The starting design is an antibody Fv set against a largely helical surface of kinesin light chain from Amphimedon queenslandica. The target sequence may represent just one domain.

Target: MYERLLGVDHCSSISAYYCCGAERNVVALRLLYRVRYLIMLTHGEDHPEMSNVDFYIGLLLSNAGHYEESQAYLESALRLQNKFHGSQSITVATIHHLLANSLTHIGAFAEAKQNKRKAYNIYRTKFGPDHARTVQSYKKREVYH

Starting design: VH: QVQLQESGPGLVKPSETLSLTCTVSGFSISDLIWHWVRQAPGKGLEWLGVIIEKEFTYYNTPFTSRLTISVDTSKNQFSLKLSSVTAADTAVYYCARAGALPIDHWGQGTLVTVSS VL: EIVLTQSPDFQSVTPKEKVTITCRASQSVFFFLHWYQQKPDQSPKLLIKHADTLESGIPSRFSGSGSGTDFTLTINSLEAEDAATYYCQQVFDLPWTFGQGTKLEIK

A model of the two together, with the target as the first chain:
Amino acid sequence: MYERLLGVDHCSSISAYYCCGAERNVVALRLLYRVRYLIMLTHGEDHPEMSNVDFYIGLLLSNAGHYEESQAYLESALRLQNKFHGSQSITVATIHHLLANSLTHIGAFAEAKQNKRKAYNIYRTKFGPDHARTVQSYKKREVYH
Amino acid sequence: QVQLQESGPGLVKPSETLSLTCTVSGFSISDLIWHWVRQAPGKGLEWLGVIIEKEFTYYNTPFTSRLTISVDTSKNQFSLKLSSVTAADTAVYYCARAGALPIDHWGQGTLVTVSS
Amino acid sequence: EIVLTQSPDFQSVTPKEKVTITCRASQSVFFFLHWYQQKPDQSPKLLIKHADTLESGIPSRFSGSGSGTDFTLTINSLEAEDAATYYCQQVFDLPWTFGQGTKLEIK
């Protein structure tokens, strides 16, 4: 739940992102949740477009620091991407990379490592070992907190 | 079956308020995502803003102080008001619908000229 | 705000030619980029959604590709009715933005 419950003058916590510039992200999330509802109504949860929507929701939640919710949507996007678009696409690698980031923030390092490895393998296959994306997936720095 | 038609004055004086209405047919307006886009003569498309769930709005940065988008569900219409207009606001104005992220339905467009 | 830069601004083309139009984003928009066609004195029409997915009813000579910052619209074997202005649009980050447009004319 986003929101006005915290007020602008209450920007001293985890919700500061939502208070001080959150209108854009709130509107984006409401739009995406609305799109998700329309797809579910017309086609059900297992639809290729739902993969795009769940990916974007997951990305926005990760950027807002909501890593557990982000993980859930990114896993949904991954399942749908694998079902409709194959398991070796650049999109799948990107989802694995984002999942690894969220899982690292949660402290789920074993799962994060598995996702980093999957992203690396796809990037290496698609671009070769020396490409910037492949190198970055292999040499990703730890987040210090 | 969704059709969108803009209506309103074609001529507006400087410093006054430009007011347009989009009439929607073939679908209920209350549950969709609605946009306004404009195009100055000889220029490109400019996104103005969106209204979601008849209540939540977001306006493009240059318009945040001048633009209001609202919905009238009883008439199946949504509206644009742009205050304090200048010649730079002369454009074709489009109402538009998004059922997903891309805009999939566009109105016919209406030219509004800002002139003394 | 994300700026989209199209290239070229204008191109005069011969029928049956392959035409390529590019769109570059100032930051990654992943695949949240759409292409629209606008014929003279008409409303825009959606051609390509999500970088590479053809909208229903659009001829197969149109295709899109790209992700991240670099995107391409391709018209294989141009037809006279394809004379129009083409716009890319990103829907990744508010405010949504359009490219400046690419005008195609038939020789």

Nothing here has been assayed: the structures and all effects on binding are a model's predictions. Residues are numbered sequentially along each chain, and the binder's are marked heavy or light.

In the starting pose, light Phe30, Phe31, Phe32 and Phe92 cover a patch around target Phe55, Tyr56 and Leu59. Heavy Ile33, Ile52 and Leu101 join light Trp96 around target Leu31. Salt bridges link heavy Asp31, heavy Glu53 and light Asp93 to target Arg34, Arg30 and Arg24, respectively. Each step is compared with the working design, the best so far.

## Step 1: light F92Y

Q: Light Phe92, in CDR-L3, rests against target Tyr56 and Leu59, with a backbone hydrogen bond to Tyr56. What does adding a hydroxyl do?

A: Predicted binding is essentially unchanged, and Phe stays. Tyr makes the same contacts, suggesting that the hydroxyl adds little.

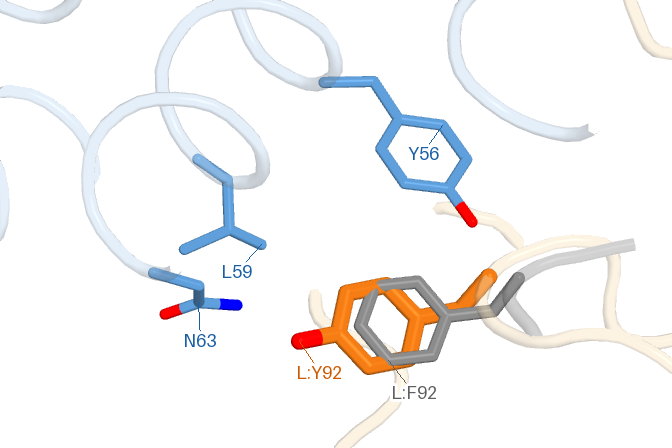
Light F92Y near target Tyr56, Leu59 and Asn63, with the old side chain gray, the new one orange and target residues blue. Only one of the repeated predictions is pictured each time, with dashes for its possible hydrogen bonds; only those that persist from model to model count as bonds in the text.

## Step 2: light H50L

Q: Light His50, in CDR-L2, hydrogen-bonds to target Glu49. How does leucine fare there?

A: It is predicted to weaken binding greatly, so His stays. The variant cannot be placed reliably, but a nonpolar side chain would presumably leave the carboxylate without this partner.

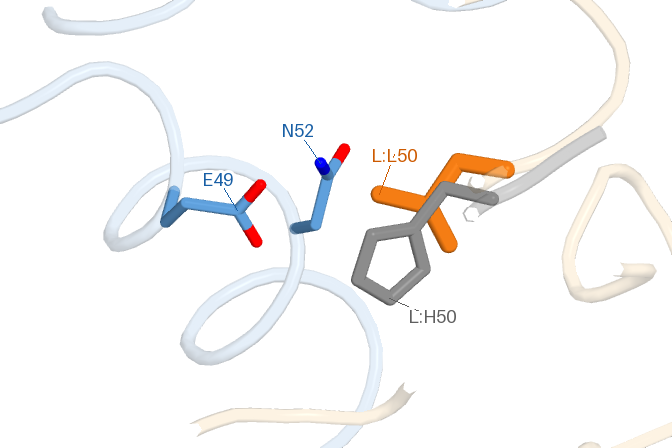
Light H50L beside target Glu49 and Asn52.

## Step 3: light F92G

Q: What if light Phe92 becomes glycine, giving up the ring that meets target Tyr56 and Leu59?

A: Binding is predicted to stay about level, and the working design stands. Gly only grazes Tyr56, so the ring apparently contributes less than its contacts suggest.

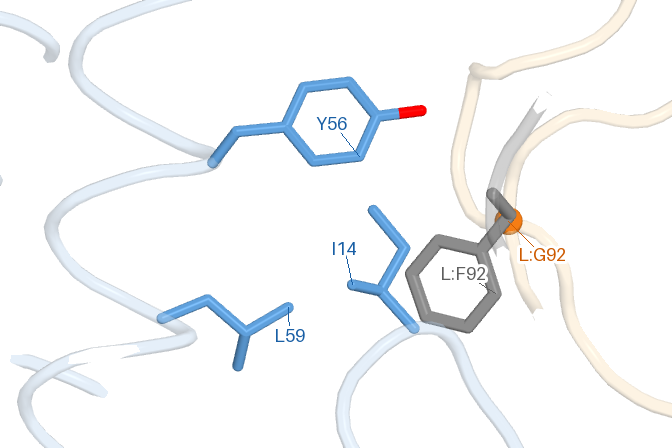
Light F92G with target Ile14, Tyr56 and Leu59.

## Step 4: heavy G99A

Q: Heavy Gly99, in CDR-H3, lies just within reach of target Val35 and Leu38. Does a methyl group matter?

A: No appreciable change is predicted, and Ala is not adopted. It seems too short to engage either residue more closely. Elsewhere, light Asp93 loses its packing against target Arg24.

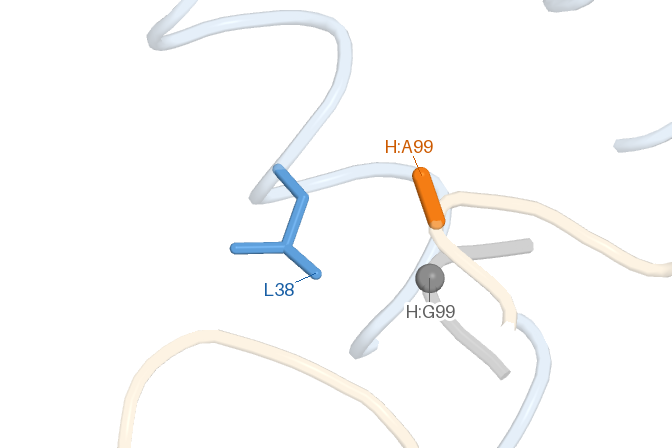
Heavy G99A near target Leu38.

## Step 5: heavy D31Q/light F92R

Q: Heavy Asp31, in CDR-H1, holds target Arg34 by a salt bridge and a backbone hydrogen bond, while light Phe92 meets target Tyr56 and Leu59. What happens when they become Gln and Arg?

A: The pair is predicted to weaken binding sharply and is dropped. No dependable pose emerges. Losing the salt bridge or putting a charge beside a hydrophobic patch could be responsible, but the two cannot be separated.

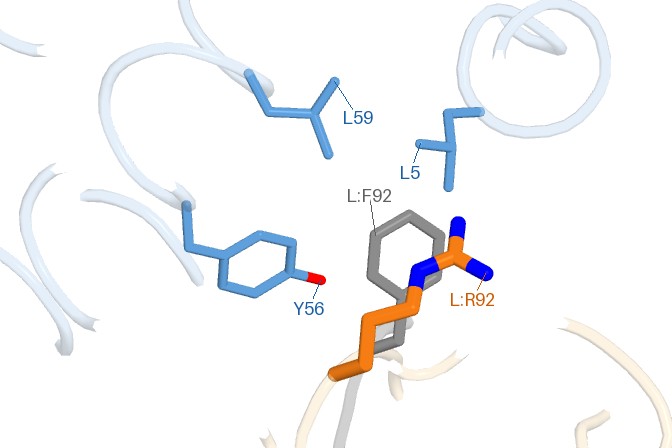
Light F92R with target Leu5, Tyr56 and Leu59.

## Step 6: light F30Y

Q: Light Phe30, in CDR-L1, lies against target Phe55, Leu59 and Thr94. What does tyrosine do here?

A: This replacement is predicted to strengthen binding and enters the working design. Tyr keeps the same partners, while heavy Leu32 gains contact with target Leu38. A small adjustment in fit may help, though the local contacts do not explain the gain.

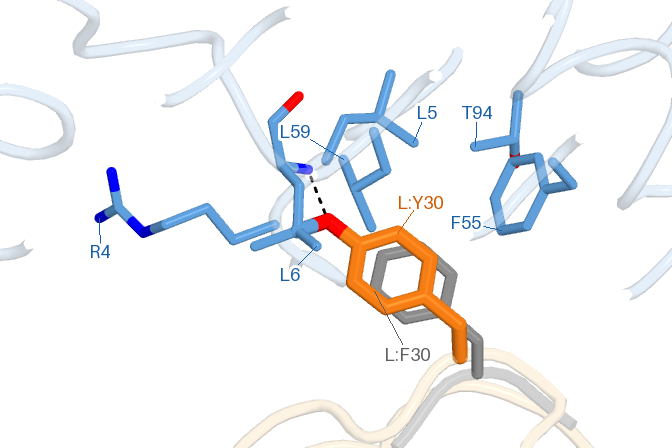
Light F30Y among target residues including Phe55, Leu59 and Thr94.

## Step 7: heavy G99E/light D93Q

Q: Heavy Gly99 skims target Val35 and Leu38, and light Asp93 forms a salt bridge with target Arg24. What follows from adding an acid at the first site and neutralizing the second?

A: Together they are predicted to strengthen binding, and both are carried forward. Heavy Glu99 reaches target His43, and light Gln93 stays against Arg24 without the salt bridge.

The pose also shifts. Heavy Asp31 now meets target Thr42, and heavy Ile33 meets target Val35 and Leu38. Heavy Leu32 and Ile52 draw away from target Leu38 and Leu31, respectively, and the bridge from heavy Glu53 to target Arg30 breaks. The new seating may explain the gain, but neither replacement can be credited alone.

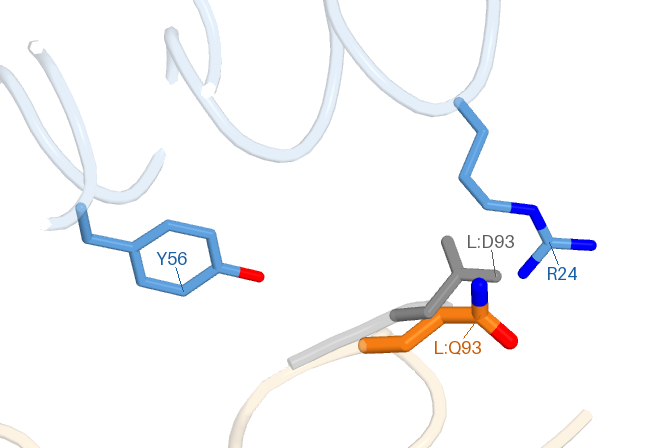
Light D93Q with target Arg24 and Tyr56.

## Step 8: heavy A100L

Q: Heavy Ala100, in CDR-H3, touches target Glu49. How does the larger leucine compare?

A: Binding is predicted to weaken, so Ala remains. Leu adds contacts with target Val35 and Ile39, but heavy Ile33 trades target Val35 and Leu38 for Leu31. Heavy Asp31 leaves target Thr42 for a salt bridge with Arg34, which also gains a backbone hydrogen bond from heavy Ser30. The bulk probably pushes CDR-H1 out of a better arrangement.

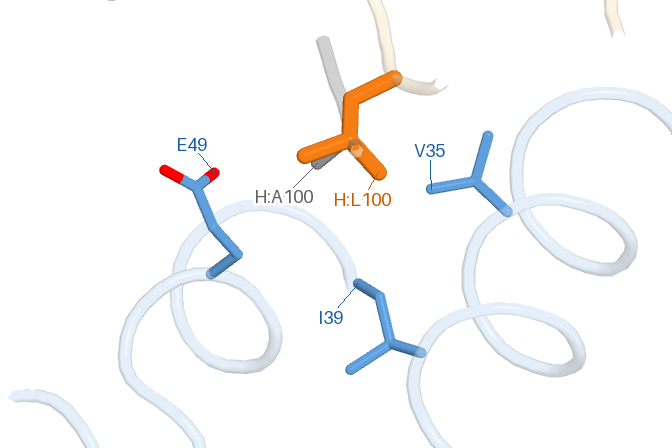
Heavy A100L with target Val35, Ile39 and Glu49.

## Step 9: heavy I33F/light F31L

Q: Heavy Ile33 sits against target Val35 and Leu38, and light Phe31 against target Asn52, Phe55 and Thr91. What if the first gains a ring and the second loses one?

A: The prediction is much weaker binding, and neither is kept. With no trustworthy pose, crowding at the heavy site and lost aromatic contact at the light site are both possible causes.

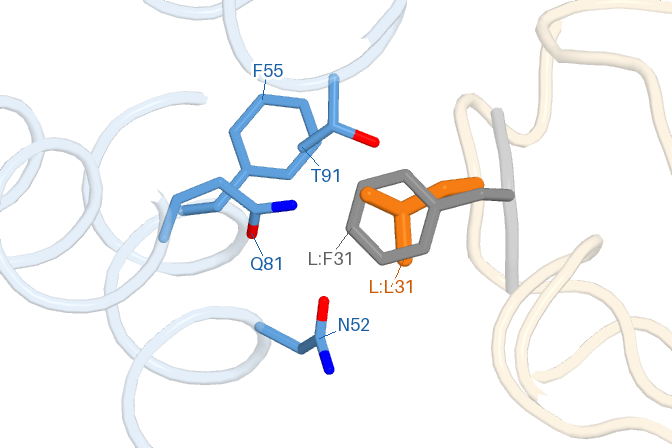
Light F31L with target Asn52, Phe55, Gln81 and Thr91.

## Step 10: heavy L32F

Q: Heavy Leu32, in CDR-H1, now only brushes target Leu38. Does phenylalanine make a difference?

A: Phe is predicted to strengthen binding and joins the working design. Its contact with Leu38 is just as marginal, so the interface offers no explanation. It may instead support the loop's shape.

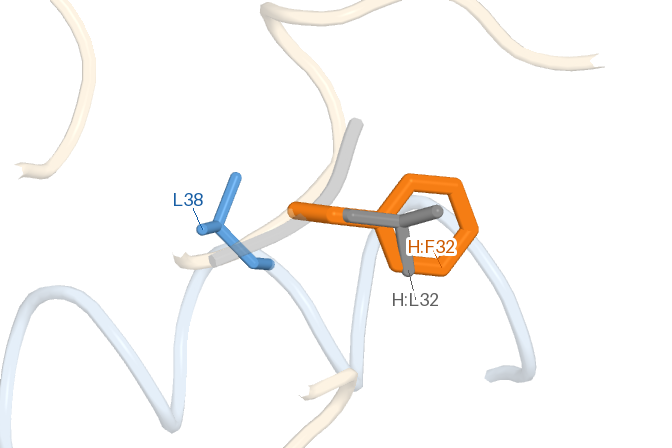
Heavy L32F near target Leu38.

## Step 11: light Y30R

Q: Light Tyr30 covers target Phe55, Leu59 and Thr94. What comes of putting arginine there?

A: Arg is predicted to weaken binding severely, and Tyr is retained. The model finds no convincing placement. This mostly nonpolar patch likely suits a ring, Phe or Tyr, better than a flexible, charged chain.

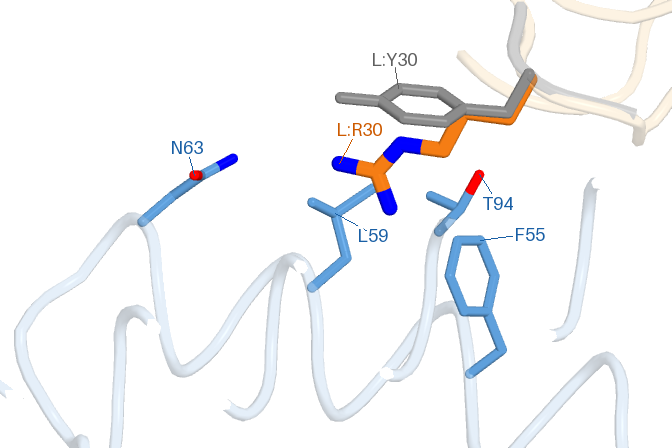
Light Y30R, laid onto the earlier design's pose, with target Phe55, Leu59, Asn63 and Thr94.

## Step 12: heavy A100H/light F31Y

Q: Heavy Ala100 meets target Glu49, and light Phe31 meets target Asn52, Phe55 and Thr91. How do the larger, more polar His and Tyr fare?

A: A large loss of binding is predicted, and the pair is set aside. Heavy His100 adds target Ile39, light Tyr31 adds a hydrogen bond to Asn52, and contacts form elsewhere with target Tyr56 and Val27. However, target Glu49 loses its salt bridge with light Lys49 and its contact with heavy Pro102, while heavy Ile33 leaves target Leu38. These losses may outweigh the gains, though neither replacement can be singled out.

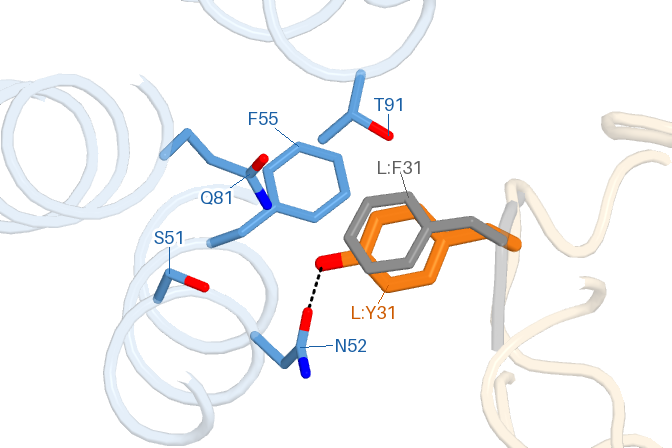
Light F31Y among target residues including Asn52, Phe55 and Thr91.

## Step 13: heavy D31W

Q: Heavy Asp31 now rests against target Thr42. What does tryptophan change?

A: Predicted binding hardly moves, and Asp stays. Trp also touches Thr42, suggesting that neither charge nor size matters much here in this pose.

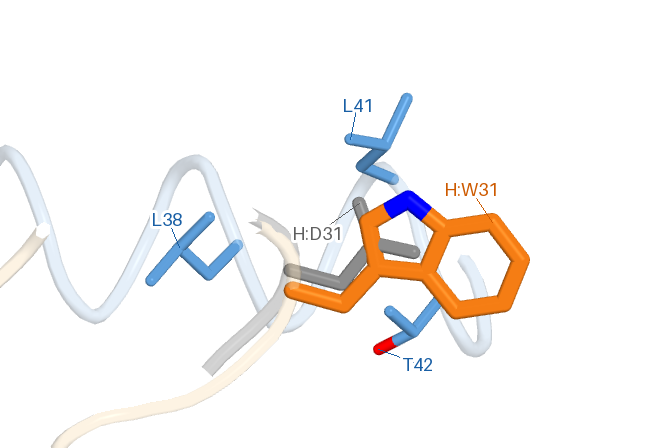
Heavy D31W with target Leu38, Leu41 and Thr42.

## Step 14: heavy P102L

Q: Heavy Pro102, in CDR-H3, lies against target Glu49. What happens with leucine?

A: It is predicted to weaken binding greatly, so Pro remains. Leu scarcely reaches Glu49, and the salt bridge from light Lys49 to that residue disappears. Light Trp96 loses target Leu31, and heavy Phe56 replaces heavy Ile52 against target Arg34. Proline's rigidity probably holds the loop in a shape that supports its neighbors.

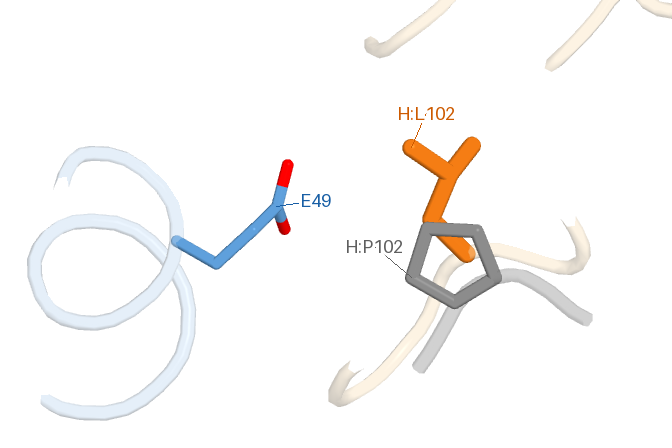
Heavy P102L beside target Glu49.

## Step 15: light V91L

Q: Light Val91, in CDR-L3, makes only glancing contact with target Tyr56. What does one more carbon do?

A: Weaker binding is predicted, and Val stays. Leu engages Tyr56 no better, while heavy Pro102 loses contact with target Glu49, perhaps because the larger side chain nudges CDR-H3.

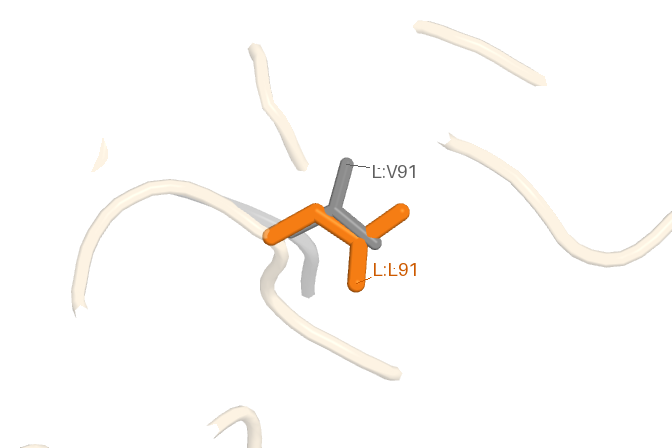
Light V91L, with no target residue close enough to be drawn.

## Step 16: heavy E55Y

Q: Heavy Glu55, in CDR-H2, lies along target Arg34 and forms a salt bridge with it. How does tyrosine compare?

A: Tyr is predicted to strengthen binding and is carried forward. It keeps the contact without the salt bridge. An aromatic face can pair well with arginine and costs less to strip of water than a carboxylate, which may explain the result.

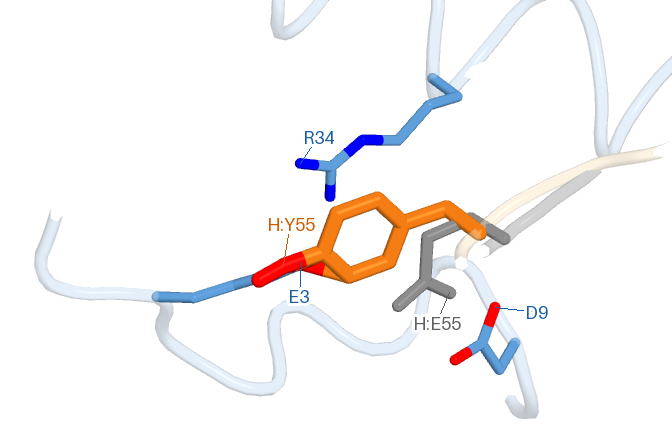
Heavy E55Y with target Glu3, Asp9 and Arg34.

## Step 17: light F32R

Q: Light Phe32, in CDR-L1, sits among target Asn52, Phe55 and Tyr56. What does arginine do there?

A: Binding is predicted to weaken drastically, and Phe stays. The pose is uncertain, but burying a charge in this aromatic cluster is a likely cost.

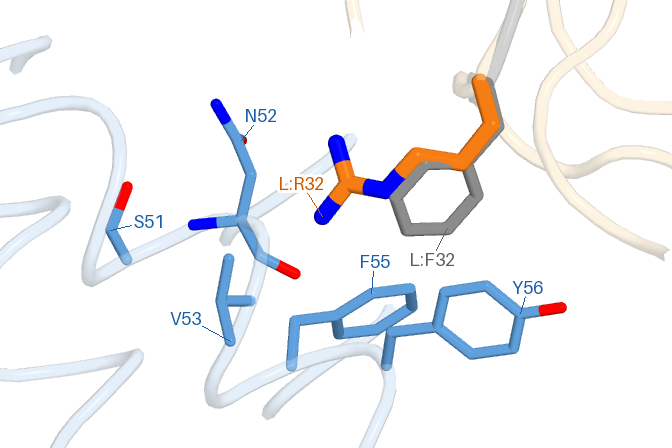
Light F32R, laid onto the earlier design's pose, with target residues including Asn52, Phe55 and Tyr56.

## What the target wants

The best design overall carries heavy L32F/E55Y/G99E and light F30Y/D93Q, and is predicted to bind far more strongly than the start.

Final design: VH: QVQLQESGPGLVKPSETLSLTCTVSGFSISDFIWHWVRQAPGKGLEWLGVIIEKYFTYYNTPFTSRLTISVDTSKNQFSLKLSSVTAADTAVYYCARAEALPIDHWGQGTLVTVSS VL: EIVLTQSPDFQSVTPKEKVTITCRASQSVYFFLHWYQQKPDQSPKLLIKHADTLESGIPSRFSGSGSGTDFTLTINSLEAEDAATYYCQQVFQLPWTFGQGTKLEIK

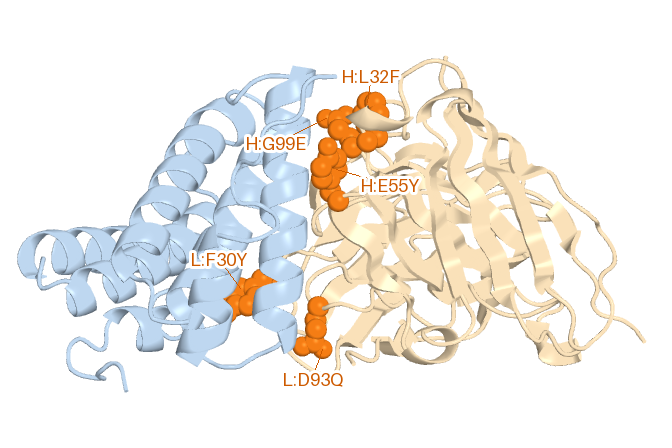
The final complex, with the target pale blue, the binder pale orange and side chains that differ from the start as orange spheres.

The predictions favor aromatic rings at light positions 30 to 32, around target Phe55, with Tyr preferred at 30. Near target Glu49 they favor light His50, which hydrogen-bonds to Glu49 and Asn52 in the confidently modelled final pose, along with small heavy Ala100 and rigid heavy Pro102. Light Val91 is preferred to Leu.

They also favor heavy Tyr55 against target Arg34, and heavy Phe32 despite its minimal contact. Heavy Glu99, which ends up against target His43 and hydrogen-bonded to His47, is supported only as a pair with light Gln93. Heavy Ile33, Phe56 and Leu101 and light Trp96 supply nonpolar cover from target Val27 to Leu38. Light position 92 tolerates Tyr or Gly, and heavy position 31 tolerates Trp in the shifted pose.

The predictions argue against Arg at light 30 or 32, Leu at light 50, and added bulk at heavy 100 or 102, where any new contacts come at the expense of existing ones.